# Side-chain swaps in a minibinder against a Weissella confusa nucleotidyltransferase

The target was a nucleotidyltransferase from Weissella confusa, possibly a single domain of the full protein. The binder was a helical minibinder of 89 residues.

Target sequence: MIYDVETLTDIIRPIADKYDVKKVVLFGSYAREEATEQSDVDLLYSREGSKVKGLFAREGFRLELEAALGKTVDIIPLEDLEVDYNRQYRGDIVEGIKSSEELLVG

Starting binder sequence: MSRRRELLRELLEELIRAYIEAGGSEEVVRAVFFDGDPPEEAAREFMDEVEKIIEENPGASIEELVKKAMPPFNRFMKYMERKMKEEAQ

Backbone model:
């Protein structure tokens, strides 16, 4: 199954609300409209002010998203991307995000 | 709740308990697992190792999984202890 942006948003929004995550941004193959049935769902999320603190909450959030979507989900805090972006060792990920992204929540 | 999600949580809780019983820091546990922001790459590497252990050992007891996961857990916690000590300076 390959989701469209509207369906992703409808599934993700209540989970983001549960964790007080105020912003969720889609990137990767789904955002580029290049997803296959095997594609992961790649999400950025706002960690500041959320309940997603520490590994228990992080894994709870990720696994809940995976269960709801029936897909592997990769999550990256927006805050970590800003540091990595300025420090260069995730430059190819940052470039891919900047070239194509979709705001889902926020 | 999925059975895997429950198993992962139980395994992590048992690892934490063993760490505390061995004299590990509750402050480090809190920062890593409950209210801090551990470095994403280190956290992901550790979690990937734990999930792989679960996947490779279907039907294993929690006790068996703890024994297998203790080495990567200890490496991760020692890394976090050093990072928190450096930040406290």

The site centred on a target helix carrying L55, F56, R58, E59 and L63. Beside it lay loop residues R47, K53 and G54, and a strand running from D74 to P77. All structures were computed, and changes in binding were judged by a prediction model's score, with nothing measured at the bench.

Each trial made one swap in the binder and was compared with the reference, the best design up to that point.

## Trial 1: P38A

P38A, in the loop between binder helices 2 and 3, was predicted to be harmful. The proline had rested against target L55, whereas alanine only grazed target R47. Losing the ring may have cost both nonpolar surface and a restraint on the loop's shape. The starting design remained the reference.

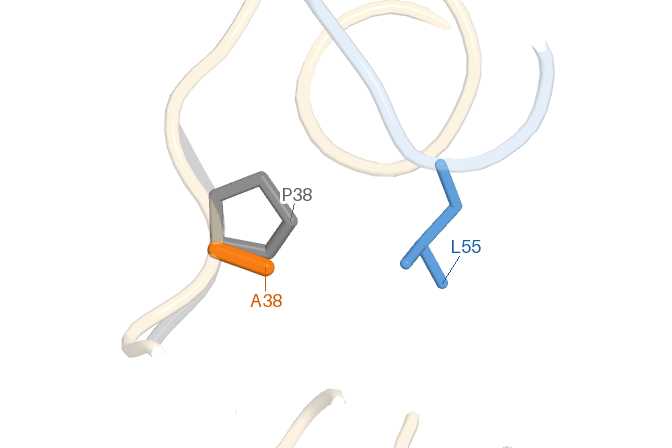
Binder swap P38A near target L55, with the old side chain in gray, the new one in orange and target residues in blue. Here and below, any dashes link polar atoms that lie close in one sampled model; the discussion ignores those that don't recur across predictions.

## Trial 2: D37H

D37H, in the same loop, left predicted binding about unchanged. Aspartate had formed salt bridges with target R47 and K53. Histidine lay against both and hydrogen-bonded to R47, which perhaps made up for the lost charge pairing. The swap was not kept.

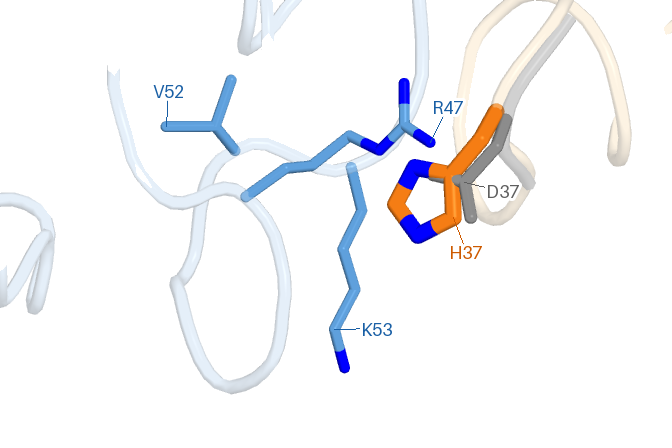
Binder swap D37H with target R47, V52 and K53.

## Trial 3: E41F

With E41F in helix 3, predicted binding was stronger. Glutamate had formed a salt bridge with target R90, while phenylalanine found no consistent partner. Nearby, however, binder R44 gained a salt bridge with target D74. The benefit may have come from the way this part of the helix settled against the target, though the contacts did not establish a cause. The E41F design became the reference.

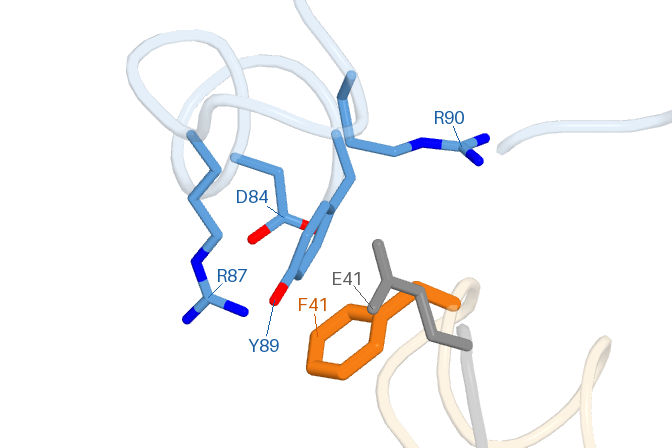
Binder swap E41F with target D84, R87, Y89 and R90.

## Trial 4: R44K

R44K, also in helix 3, was predicted to be harmless. Arginine had paired with target D74 and hydrogen-bonded to the backbone of target I75, while sitting close to the like charge of target R58. Lysine only brushed R58 and D74, and binder P38 slipped off target L55. Attraction and repulsion may have faded together, or the D74 bridge may have mattered little. Arginine was retained.

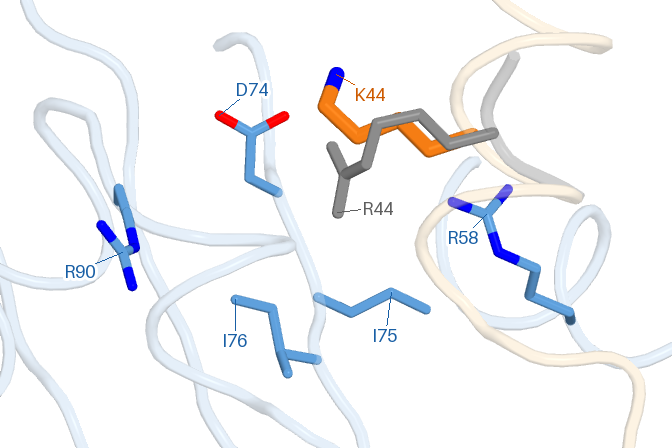
Binder swap R44K with target R58, D74, I75, I76 and R90.

## Trial 5: F33R

F33R in helix 2 was far inferior by the score. Phenylalanine had packed against target L55 and F56, and its backbone had hydrogen-bonded to both of theirs. With arginine, the model could not place the binder reliably, so no new contacts could be read. A charged side chain was probably a poor match for this hydrophobic patch, and the swap was dropped.

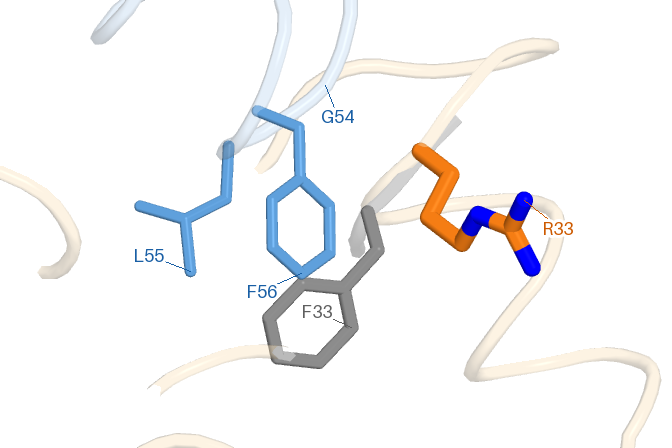
Binder swap F33R with target G54, L55 and F56.

## Trial 6: D35W

Predicted binding was weaker with D35W, at the end of helix 2. Both side chains made only glancing contact with target K53 and G54, but binder P38 and A43 no longer packed against target L55. The bulky indole may have disturbed the neighbouring loop while adding nothing of its own. The reference stood.

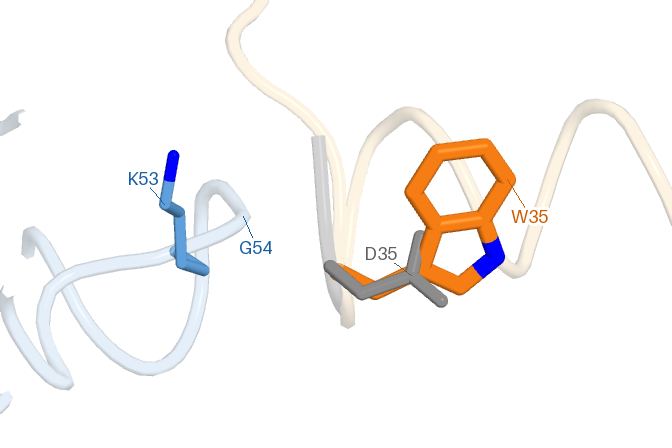
Binder swap D35W with target K53 and G54.

## Trial 7: A43I

A43I in helix 3 was predicted to be helpful. Alanine had packed against target L55 alone, and isoleucine reached both L55 and target R58. The larger branched side chain plausibly filled space between the leucine and the arginine's aliphatic stem, outweighing the loss of binder P38's packing on L55. The reference now carried E41F and A43I.

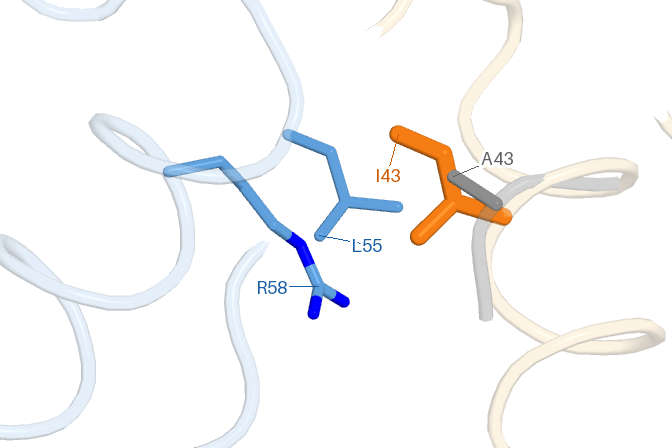
Binder swap A43I with target L55 and R58.

## Trial 8: E40D

E40D, near the start of helix 3, was about level by the score. The shorter acid preserved the salt bridge with target R58, the packing on target P77 and the backbone hydrogen bond to target D80, which likely explained the tie. Binder P38 also came against target G54, and binder P39 and F41 against target Y85, without evident benefit. Glutamate stayed.

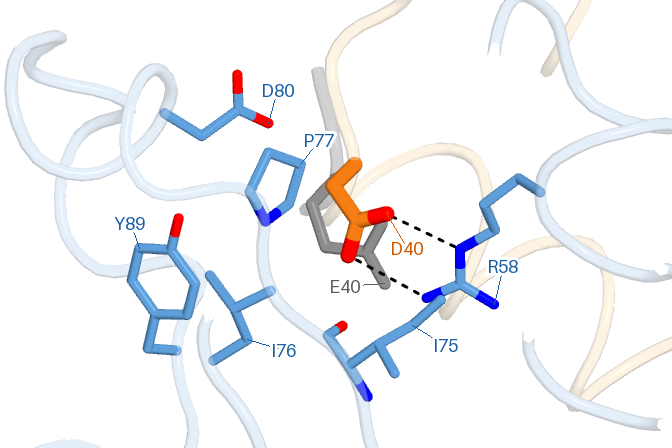
Binder swap E40D with target R58, I75, I76, P77, D80 and Y89.

## Trial 9: F33L

F33L in helix 2 made predicted binding much weaker. Leucine kept the backbone hydrogen bonds and the packing with target L55 and F56, but the surroundings loosened: binder I16 lost target F56, and binder I43 and F76 lost target L55. Hydrophobicity alone was apparently insufficient, and the aromatic ring may have organized the pocket around those two target residues. The swap was discarded.

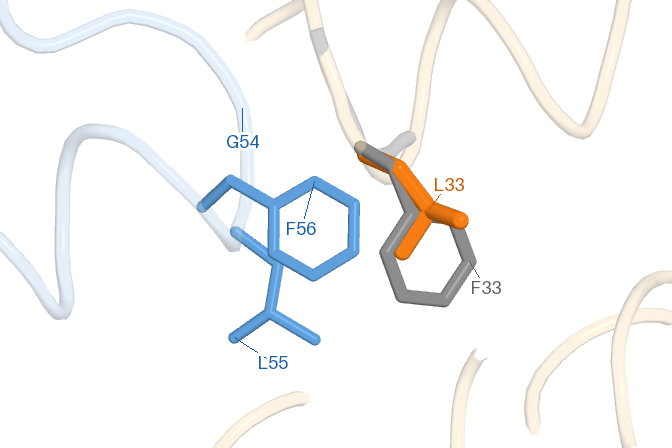
Binder swap F33L with target G54, L55 and F56.

## Trial 10: M80S

M80S in helix 4 was predicted to be harmless. Neither methionine nor serine had a lasting contact with the target, consistent with a position outside the interface. Binder F41 picked up packing against target Y85, to no clear effect. The reference was unchanged.

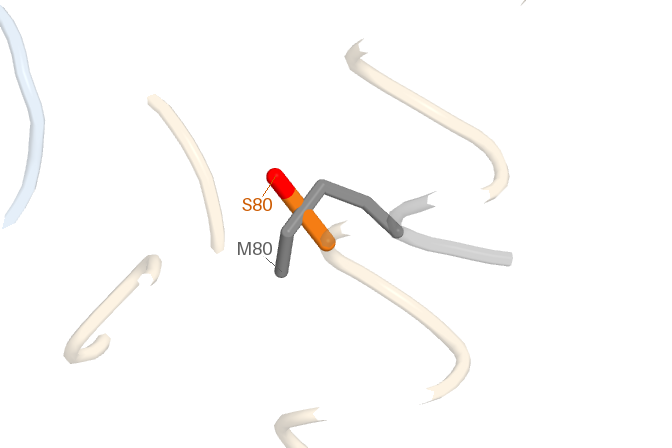
Binder swap M80S, with no target residue near enough to be drawn.

## Trial 11: G36L

G36L, in the loop after helix 2, was predicted to be very harmful. The backbone hydrogen bond with target G54 survived, and binder D37 added one to the same backbone. However, binder E40 now sat near target D80 and binder E51 near target E59, both pairings of like charge. The loop may have needed a backbone conformation that glycine adopts more easily than other residues. Glycine was retained.

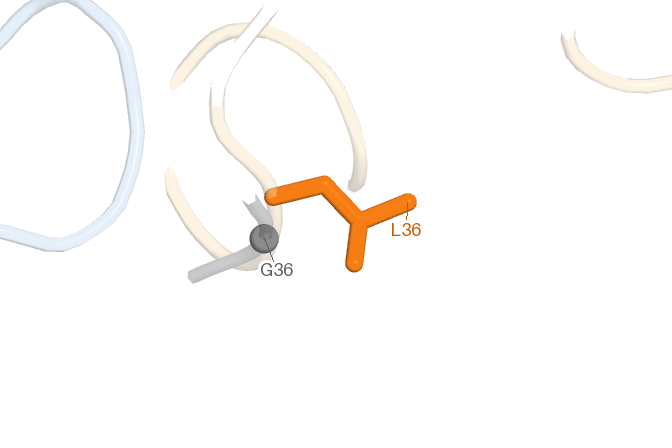
Binder swap G36L, with no target residue within drawing range.

## Trial 12: D35E

D35E at the end of helix 2 made no real difference to predicted binding. Like aspartate, glutamate only skimmed target K53 and G54. This peripheral position seemed to accept a slightly longer acid more readily than tryptophan's bulk. The swap was not carried forward.

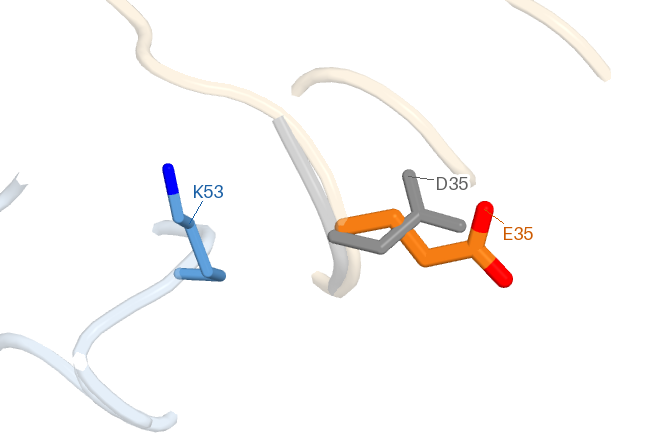
Binder swap D35E with target K53.

## Trial 13: R9Y

R9Y in helix 1 was roughly even with the reference by the score. Arginine had lain against target F56. Tyrosine kept that contact and extended to target L63, while binder P38 came against target G54. Either an aliphatic stem or a ring could apparently cover this edge of the hydrophobic patch, and arginine stayed.

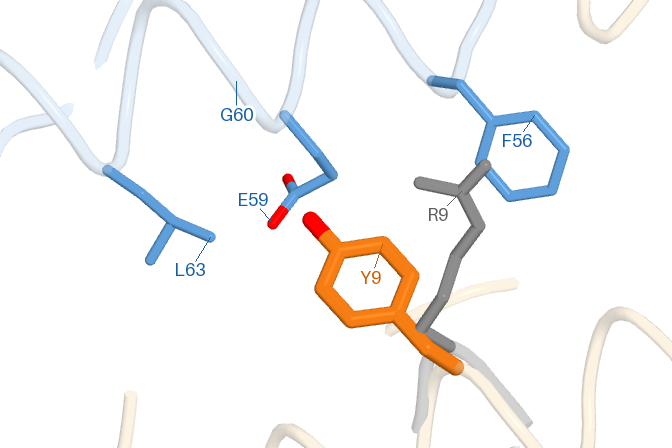
Binder swap R9Y with target F56, E59, G60 and L63.

## Trial 14: F33S

With F33S in helix 2, predicted binding was far weaker. Serine still touched target F56 but lost the packing on target L55 and both backbone hydrogen bonds. Binder I43 and F76 also left L55, while binder L12 and V32 packed against it and binder E13 met F56. The rearrangement suggested that serine, like leucine, could not maintain the pocket that phenylalanine supported. The reference held.

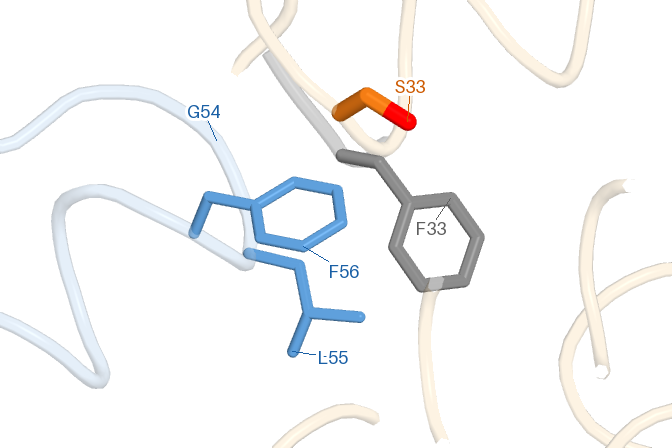
Binder swap F33S with target G54, L55 and F56.

## Trial 15: P38A

The loop swap P38A, now made alongside E41F and A43I, was much inferior by the score. In this reference, proline only lightly touched target R47, G54, L55 and D80, and alanine kept just a faint contact with R47. So little lost contact hardly explained so large a drop, which pointed toward proline's rigidity as its contribution in both backgrounds. Proline was kept.

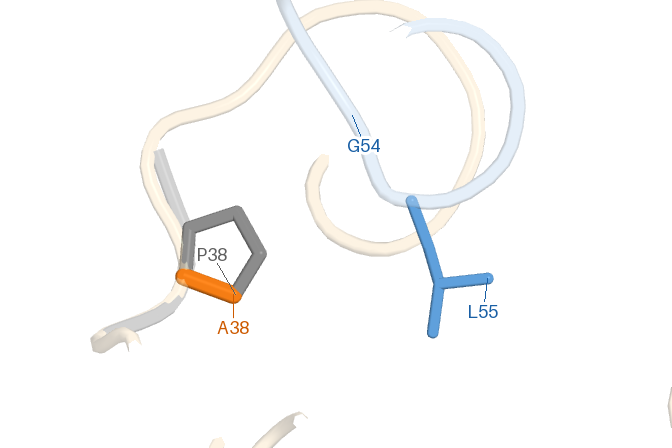
Binder swap P38A with target G54 and L55.

## Trial 16: V32F

V32F in helix 2 was predicted to be harmless. The backbone hydrogen bond with target L55 persisted, and the new ring packed against that leucine. Binder F76 lost its own contact with L55, so one phenylalanine may simply have stood in for another. Binder P38 also gained packing on target G54. The swap was not adopted.

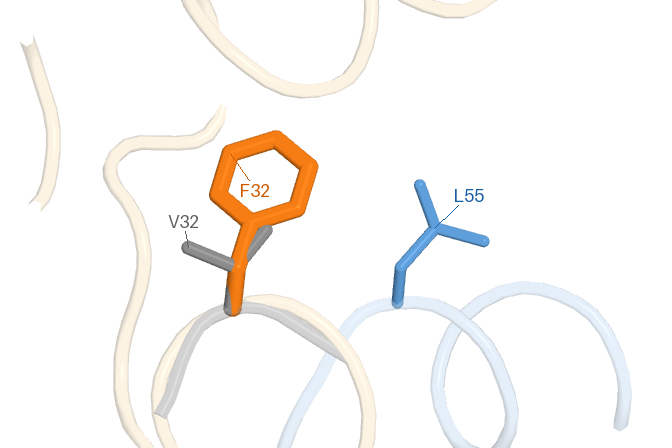
Binder swap V32F with target L55.

## Trial 17: G36A

G36A, in the loop after helix 2, was predicted to be strongly harmful. The backbone hydrogen bond with target G54 remained, and the contacts offered no explanation. Since a single methyl group was costly, as leucine had been, the likeliest inference was that this turn depended on glycine's backbone freedom. The swap was dropped.

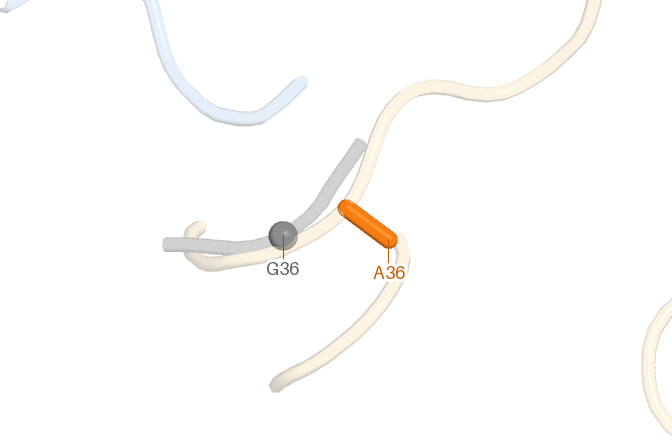
Binder swap G36A, with no target residue close enough to appear.

## The final design

The best design overall carried E41F and A43I and was far superior to the start by the score. In its confidently predicted interface, binder F41 packed against target Q88, and binder I43 against target L55 and R58.

Final binder sequence: MSRRRELLRELLEELIRAYIEAGGSEEVVRAVFFDGDPPEFAIREFMDEVEKIIEENPGASIEELVKKAMPPFNRFMKYMERKMKEEAQ

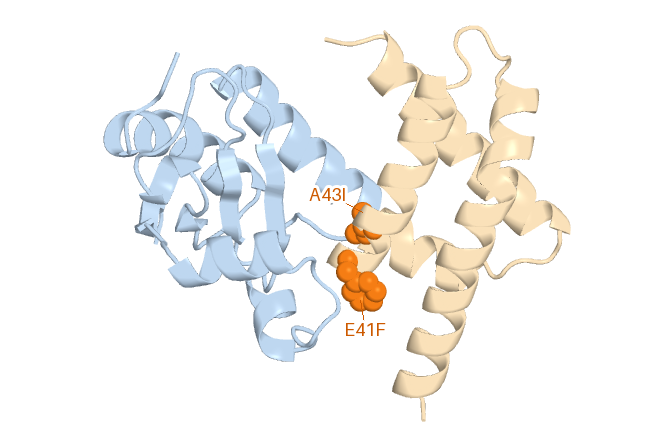
The final complex, with the target in pale blue, the binder in pale orange and the side chains that differ from the start as orange spheres.

## What this target wants from a binder

The predictions favored a close hydrophobic fit around target L55 and F56, anchored by backbone hydrogen bonds from binder residues 32, 33 and 36 to target residues 54 to 56. Binder position 33 needed phenylalanine among the residues tried, and position 43 did better with isoleucine than alanine. Binder L12, I16, F34, M47 and F76 completed the modelled pocket but were not varied.

In the binder's loop, the predictions favored glycine at 36 and proline at 38, probably for their effects on backbone shape. At 41 they preferred phenylalanine to glutamate, for reasons that remained uncertain.

The rim was more forgiving. Either acid served at binder position 40, opposite target R58, and the swaps tried at binder positions 9, 32, 37, 44 and 80 changed little. Extra contacts alone did not ensure stronger predicted binding. The changes to avoid in the binder were a smaller or charged residue at 33, a side chain at 36, loss of the proline at 38 and tryptophan's bulk at 35.